A small protein that binds along a β-strand has two chemical problems to solve. Its backbone must replace the hydrogen bonds that the strand makes with water, and its side chains must fit the surface alongside, where hydrocarbon and charged groups lie close together. Here the target was a YbgC/FadM family acyl-CoA thioesterase from Pseudomonadota, and the binder was a 63-residue minibinder. All structures and effects on binding described below were computed, not measured.

Target sequence: MNTEIKVYYEDTDASERVYYANYLKFLERGRTDYLYNLGFTHKNILAKYKFYFVVKNCKIDYIKPAYFEDTLKITTKIINISKVKILFHQQIKKKEELLVDSEILITPVFFNGKIAKIPNEMLEKFST

Starting binder sequence: SASFFSSNSSMRIEIYIIIEGGKMYLYIKSSSDKNNQKAKEDFGKVLKELQERKGFKVEIIVL

This is the structural model for those sequences.
Amino acid sequence: MNTEIKVYYEDTDASERVYYANYLKFLERGRTDYLYNLGFTHKNILAKYKFYFVVKNCKIDYIKPAYFEDTLKITTKIINISKVKILFHQQIKKKEELLVDSEILITPVFFNGKIAKIPNEMLEKFST
Amino acid sequence: SASFFSSNSSMRIEIYIIIEGGKMYLYIKSSSDKNNQKAKEDFGKVLKELQERKGFKVEIIVL
């Protein structure tokens, strides 16, 4: 799954580089687009299954910075999935240049913070 | 894993998040010591904002 992001002033510091933590926002959009492409929304998942996906672990390699008005391509792939976790491999590129390389682990949780299980019907869609 | 991280990267960040009872506990590892406290605070703010937009209340405790 590919997501296109334009870098605006709000994403950058005084040197016009994207703040390291703001890359998390770009990566989150990539994962959200992945869900949309499978016919899911965060609202529909919550309404039907009563859980949210939350980040549990991030491993992020910052190779080169992105700058104000750059156009970025976020690639999003599933490495591993179970009833209780989804491990994504996500990359951020400018043209053909790799800027960020990451592994993002998400887990389903109920409002009380207890771990939920991803329904089989949902797991089947992620496995295609 | 080693396959996802380039040997010539300028900085590597690893975040571990433990979620229990609606609280989020952050551990941040970096290749640079000067990123420790401010990086933890900045990542915590972004992660909290992203989770709370989904209607999930999260408390961030930087360890």

The binder's first strand paired with the target between Lys56 and Tyr62. Its helix lay against the target's helical residues Tyr20 to Glu28, and the following loop reached the target's Tyr52, Val109 and Phe111. Each step altered the working design, the best binder so far, and was compared with it. Substitutions always refer to the binder.

The first step combined F5K, F43W and F56V. The binder's loop residue Phe5 had touched target Asp61, its helical Phe43 had packed against target Tyr20, Ala21, Leu24 and Tyr62, and its Phe56 had met target Tyr52, Val109 and Phe111. The variant ranked worse and was discarded. It had no reliable modelled pose, so the harm could not be traced to any one substitution.

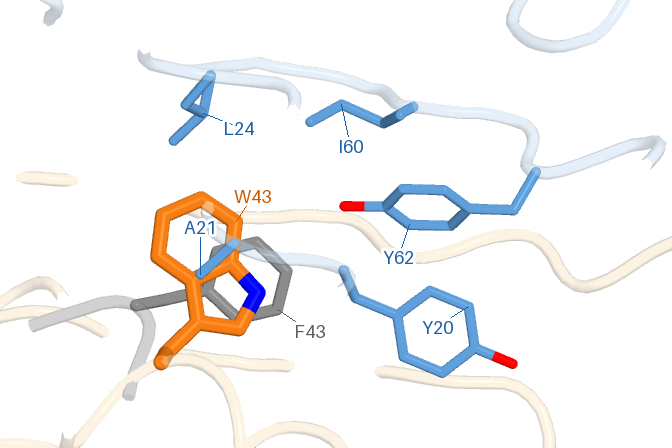
F43W is shown near target Tyr20, Ala21, Leu24, Ile60 and Tyr62, with the old side chain gray, the new one orange and the target's residues blue. Throughout, dashed lines are the polar contacts of just the one model drawn; the text counts only contacts that most of the models share.

Next came S10W and Q51L. The binder's Ser10, just before the first strand, had hydrogen-bonded to the backbone of target Tyr62, while its helical Gln51 rested on target Val54. The pair was predicted to destabilize the complex and was dropped. Again the binder could not be placed with confidence, leaving the cause open.

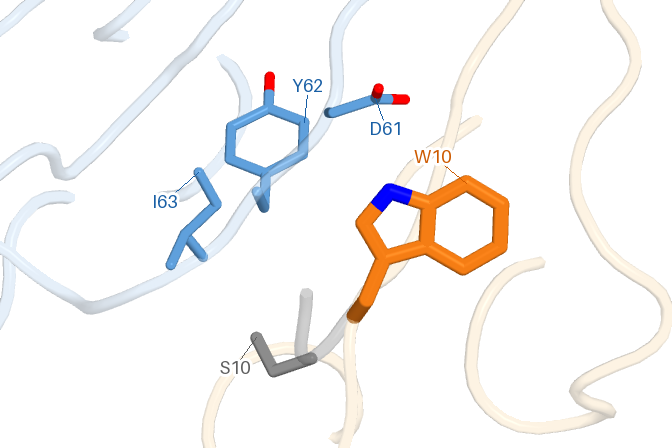
S10W is shown beside target Asp61, Tyr62 and Ile63.

F5M and I13R replaced the binder's loop contact with target Asp61 and a strand residue that paired with target Ile60 and packed against Tyr62. This variant ranked worse, gave no dependable pose and was set aside. Burying a charge in place of isoleucine may have been costly, although F5M could also have contributed.

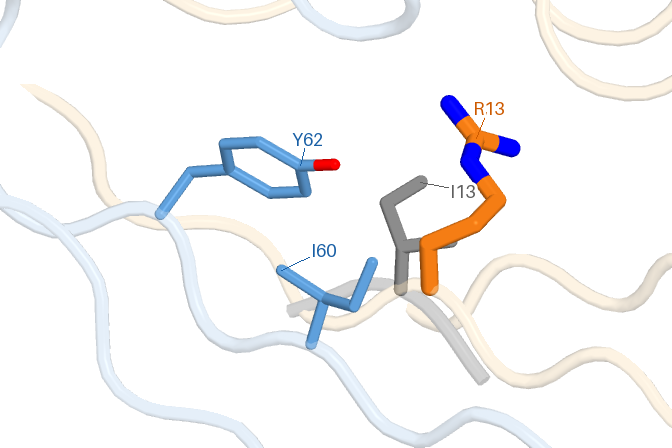
I13R is shown with target Ile60 and Tyr62.

The following step made F4Y, L50W and Q51E. The binder's loop residue Phe4 had touched target His89 and Glu103, and in the helix Leu50 had met target Glu28 and Gln51 target Val54. Together the substitutions were predicted to stabilize the complex, and they entered the working design. The new tyrosine made no lasting contact and the glutamate stayed on Val54, while the tryptophan reached Leu24 as well as Glu28. Wider coverage of the target helix by the indole ring is a plausible explanation, though it was not tested alone.

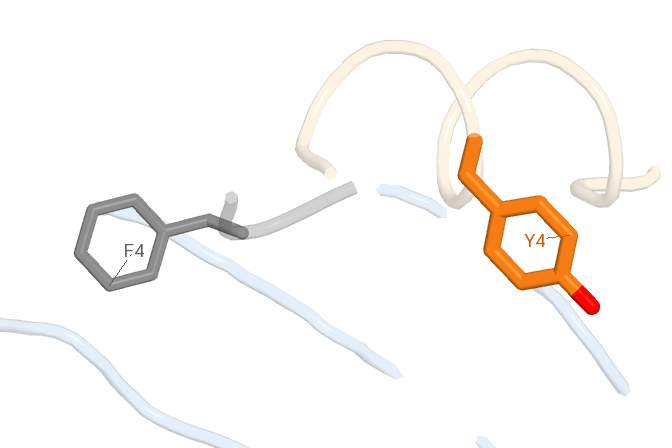
F4Y is shown with the old binder laid onto the new pose and no target residue near enough to draw.

I17V was then paired with A39V. The binder's Ile17 had paired with target Lys56 and packed against it and Val55, whereas its helical Ala39 had no stable partner. The result ranked better and was kept. Valine at 17 preserved those contacts and added a backbone hydrogen bond to Lys56, valine at 39 reached target Tyr20, and binder Met24 now met target Val54. Trimming the strand while filling out the helix may have let both sit more closely.

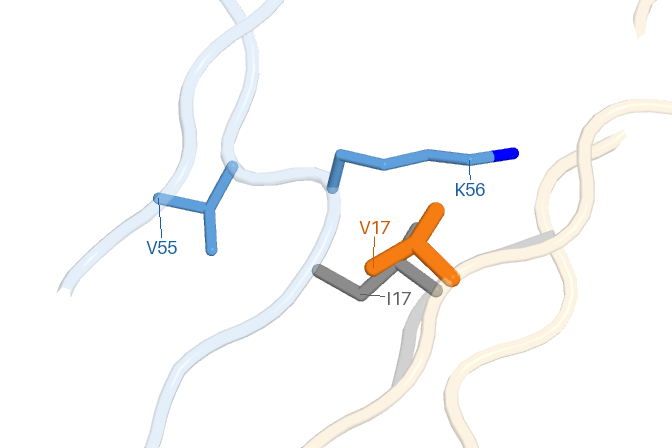
I17V is shown against target Val55 and Lys56.

K54Q altered the end of the binder's helix, where lysine had packed against target Tyr52 and hydrogen-bonded to it and to the backbone of Phe53. The substitution was predicted to destabilize the complex, so lysine stayed. Glutamine still touched Tyr52 but lost the hydrogen bonds, and binder Met24 and Glu51 left target Val54. Lysine's long reach and terminal ammonium group probably helped to secure this end of the helix.

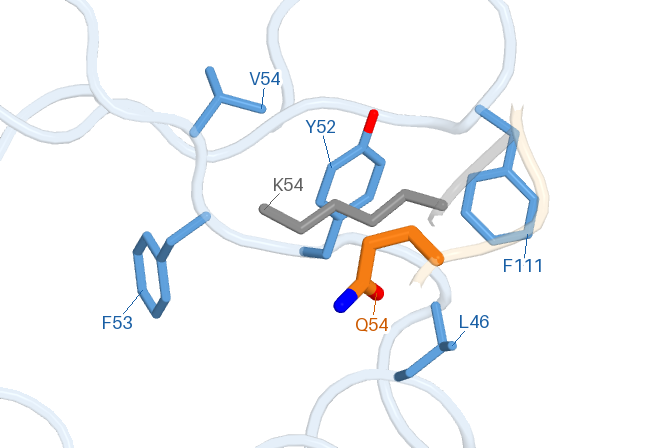
K54Q is shown among target Leu46, Tyr52, Phe53, Val54 and Phe111.

S10P and M24F followed, changing the serine bonded to target Tyr62 and the second-strand methionine lying on target Val54. The variant ranked better and became the working design. Proline gave up the hydrogen bonds and only grazed Tyr62, while phenylalanine kept the Val54 contact. Some contacts faded elsewhere, but binder Tyr4 reached target Tyr20 and binder Leu47 reached target Val55. A stiffer loop or fuller packing near Val54 may have outweighed the losses.

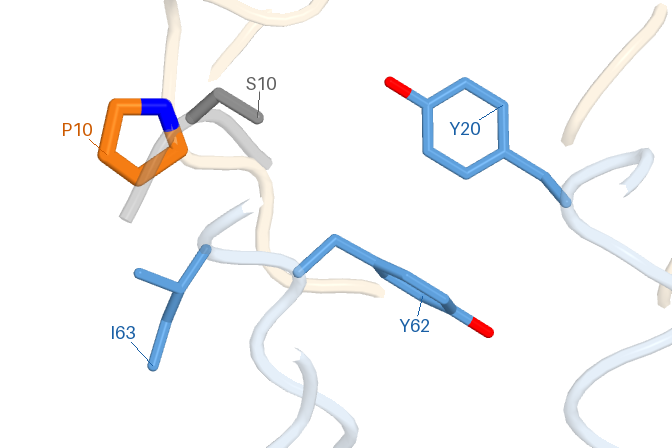
S10P is shown near target Tyr20, Tyr62 and Ile63.

The next step joined V46I to F56Y. The binder's helical Val46 had lain on target Leu24 and Lys25, and its Phe56 on target Tyr52, Val109 and Phe111. The design ranked far worse and was rejected. Isoleucine traded Leu24 for Ala21, and tyrosine added hydrogen bonds to the backbone of target Val109 and Phe110. However, binder Phe43 lost target Leu24 and binder Leu47 lost target Val55, suggesting that the larger side chains had shifted the helix.

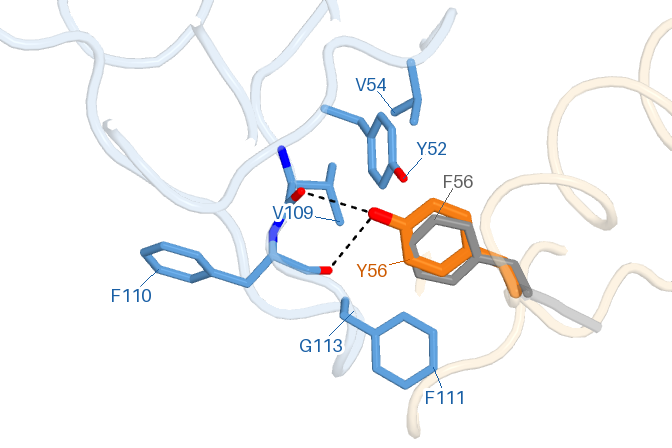
F56Y is shown among target Tyr52, Val54, Val109, Phe110, Phe111 and Gly113.

Y16K and V46R replaced a strand tyrosine resting on target Asn57 and the same valine over target Leu24 and Lys25. They were predicted to destabilize the complex greatly, and neither was retained. The lysine scarcely reached target Lys56 and Asn57, while the arginine exchanged the valine's packing for a hydrogen bond to target Asn22. Both put positive charge near target lysines, which may have compounded the loss of nonpolar contact.

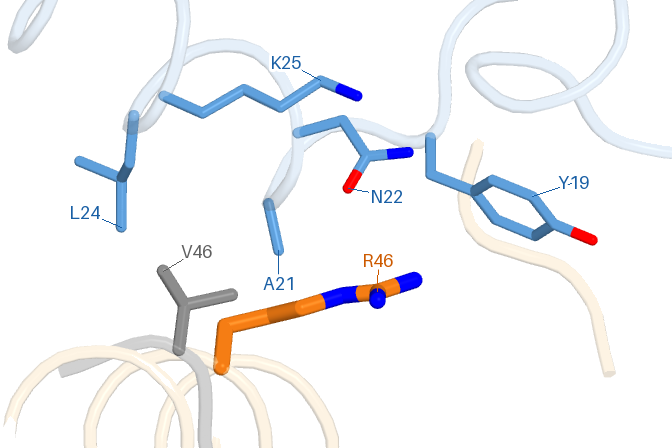
V46R is shown near target Tyr19, Ala21, Asn22, Leu24 and Lys25.

Y16E changed only the binder tyrosine on target Asn57. The ranking was essentially unchanged, and tyrosine remained. Glutamate formed a salt bridge with target Lys56 and a hydrogen bond with Asn57, which perhaps just repaid the lost ring contact and the cost of shedding water.

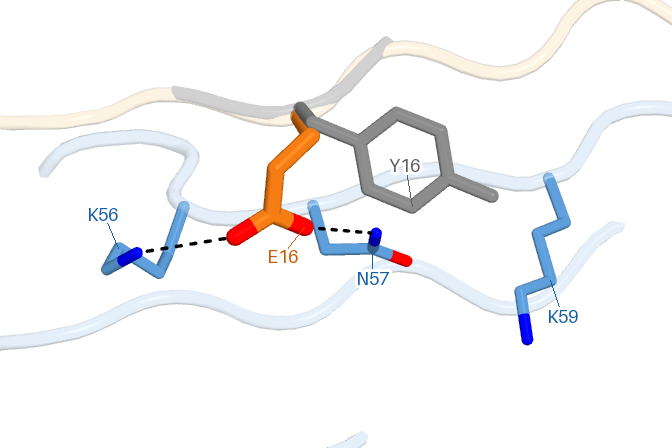
Y16E is shown with target Lys56, Asn57 and Lys59.

S7E and F56L altered a binder loop serine with no regular partner and the ring set against target Tyr52, Val109 and Phe111. This combination ranked far worse and was abandoned. The glutamate touched target Lys64 but came near the like charge of Glu97. Leucine kept the ring's partners, yet binder Ile19 left target Gly113 and binder Leu47 left target Val55. Repulsion, a poorer fit without the flat ring, or both could have been responsible.

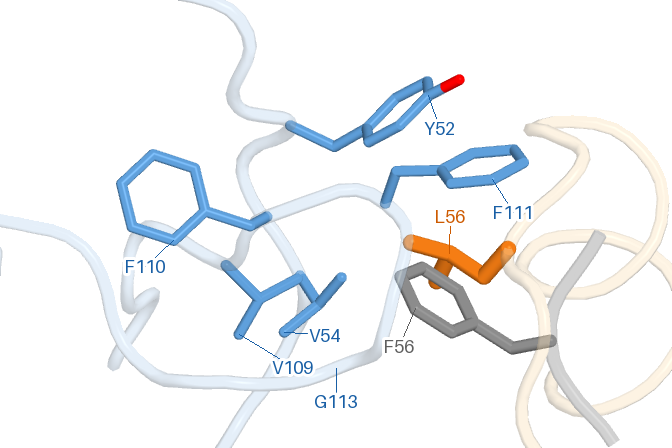
F56L is shown among target Tyr52, Val54, Val109, Phe110, Phe111 and Gly113.

F43V shortened the binder helix residue that spanned target Tyr20, Ala21, Leu24 and Tyr62. It was predicted to stabilize the complex and was adopted. Valine touched only Ala21 and Leu24, while binder Met11 regained its packing against target Tyr62. The ring had probably crowded the space between helix and strand, so a residue with fewer contacts could give a better overall fit.

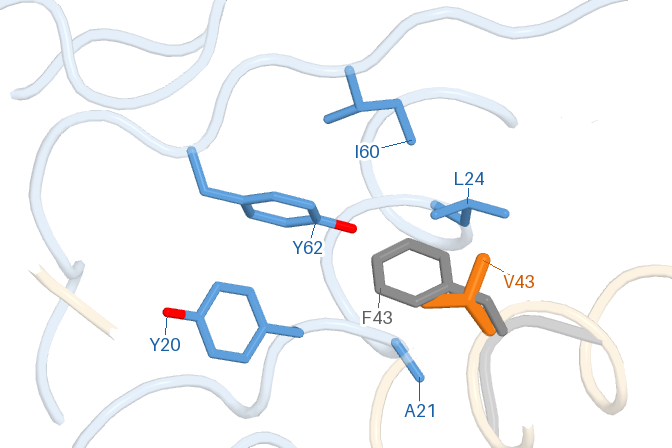
F43V is shown near target Tyr20, Ala21, Leu24, Ile60 and Tyr62.

D33N, at a binder loop position with no lasting target contact, was tried with F56Y, at the ring facing target Tyr52, Val109 and Phe111. The pair was predicted to be strongly destabilizing and was not kept. Asparagine also found no partner, tyrosine lost Val109, and the binder's helix lost contacts with target Ala21, Val54 and Val55. Since both variants carrying F56Y fared poorly, the added hydroxyl was the likelier cause, although it was never isolated.

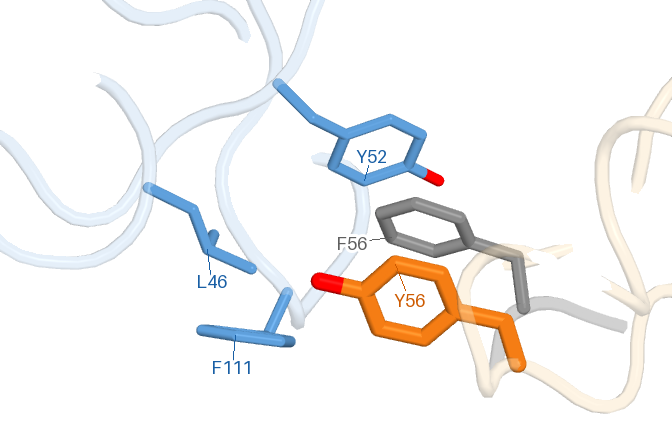
F56Y is shown near target Leu46, Tyr52 and Phe111, with the old binder laid onto the new pose.

V43S replaced the binder valine on target Ala21 and Leu24. The design ranked about the same, so valine stayed. Serine made only glancing contact with either, supporting the inference that the earlier gain came mainly from removing bulk.

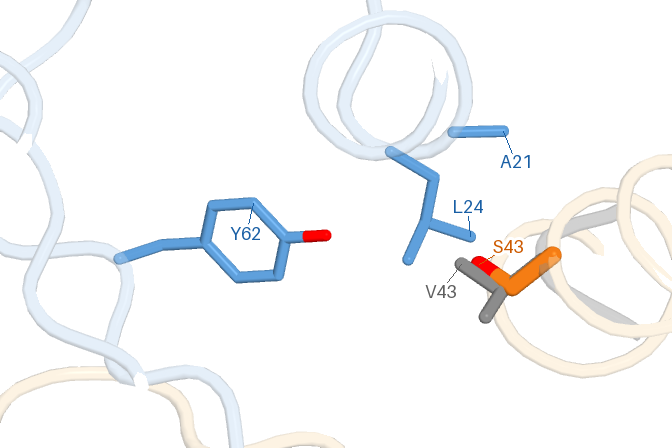
V43S is shown with target Ala21, Leu24 and Tyr62.

P10R and D42S changed the binder's loop proline, by then resting on target Ile63, and a helical aspartate that packed against and hydrogen-bonded to target Tyr19. Predicted stability hardly moved, and the working design stood. Arginine kept Ile63 and formed a salt bridge with target Asp61, whereas serine lost Tyr19 and merely brushed Ala21. The effects may have cancelled, or both may have been small.

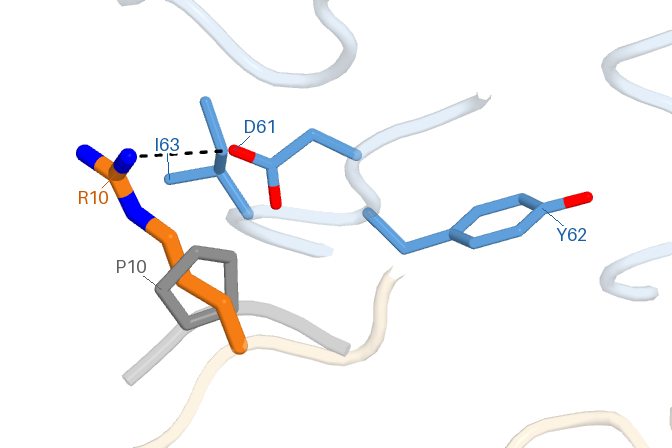
P10R is shown beside target Asp61, Tyr62 and Ile63.

M11I and E14Q both lay in the binder's first strand, where methionine packed against target Tyr20 and Tyr62 and glutamate against target Lys59. The variant ranked level with the working design and did not replace it. Isoleucine lost the packing on Tyr62 but kept Tyr20, and glutamine stayed on Lys59. The backbone pairing with Tyr62 survived, which may explain the tolerance.

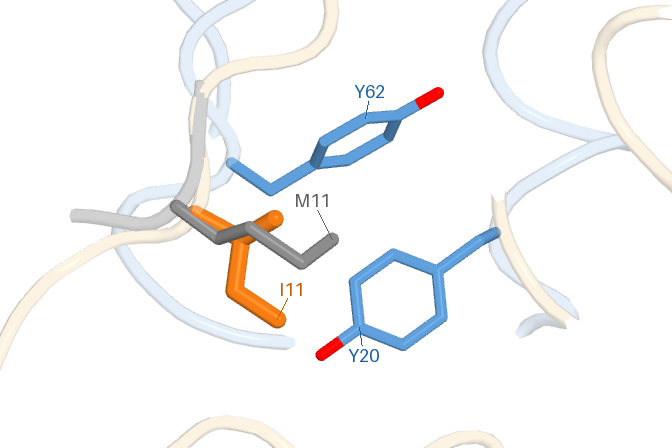
M11I is shown against target Tyr20 and Tyr62.

R12K exchanged the strand arginine that packed against target Asp61 and formed a salt bridge with it. The predicted effect was negligible, and arginine was retained. Lysine kept the packing without the salt bridge, suggesting that this ion pair contributed little.

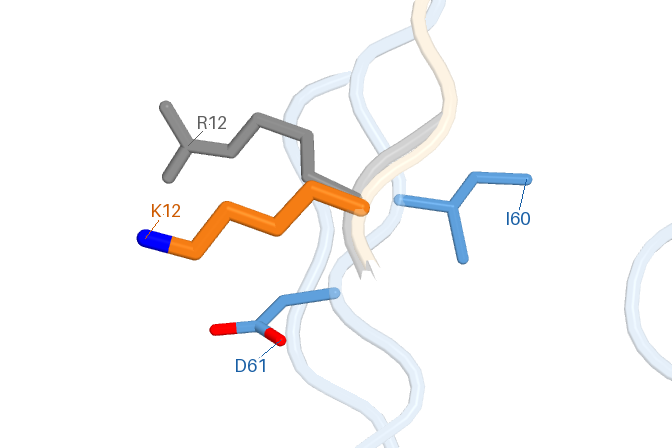
R12K is shown with target Ile60 and Asp61.

The best design overall was therefore the one completed by F43V, which also carried F4Y, S10P, I17V, M24F, A39V, L50W and Q51E. It ranked far better than the starting binder, and its interface was predicted with confidence.

Final binder sequence: SASYFSSNSPMRIEIYVIIEGGKFYLYIKSSSDKNNQKVKEDVGKVLKEWEERKGFKVEIIVL

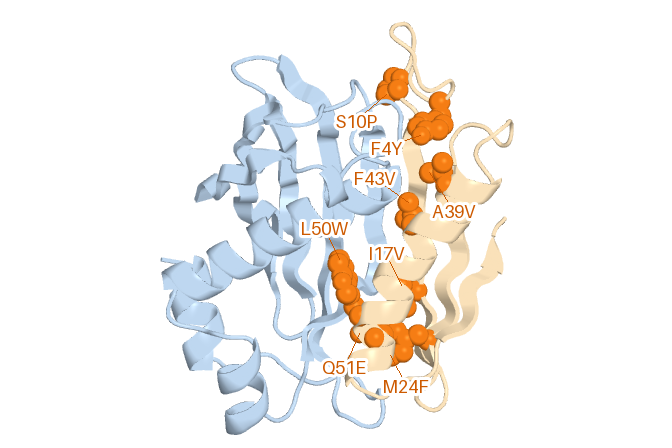
The whole final complex is shown with the target pale blue, the binder pale orange and the side chains that differ from the start as orange spheres.

For this target, the predictions favored backbone pairing from binder positions 11, 13, 15 and 17 to target Tyr62, Ile60, Cys58 and Lys56, with nonpolar side chains at those positions. Along the target helix they favored valines at binder positions 39 and 46, a small residue at 43, and tryptophan at 50 over target Leu24, Lys25 and Glu28. Near target Val54 and Val55, the best design used phenylalanine at 24 and leucine at 47. Beyond these, the predictions favored lysine at 54 to bond with the backbone of target Phe53, and phenylalanine at 56 against target Tyr52, Val109 and Phe111. Much of this evidence came from combined substitutions, whereas positions 43 and 54 were tested alone.

The predictions argued against a bulky ring at binder position 43 and glutamine at 54, and less directly against arginine at 13, larger or charged residues at 46, and replacing the phenylalanine at 56. Salt bridges beside the paired strand brought no clear predicted gain, and added hydrogen bonds did not rescue variants in which the helix lost its packing.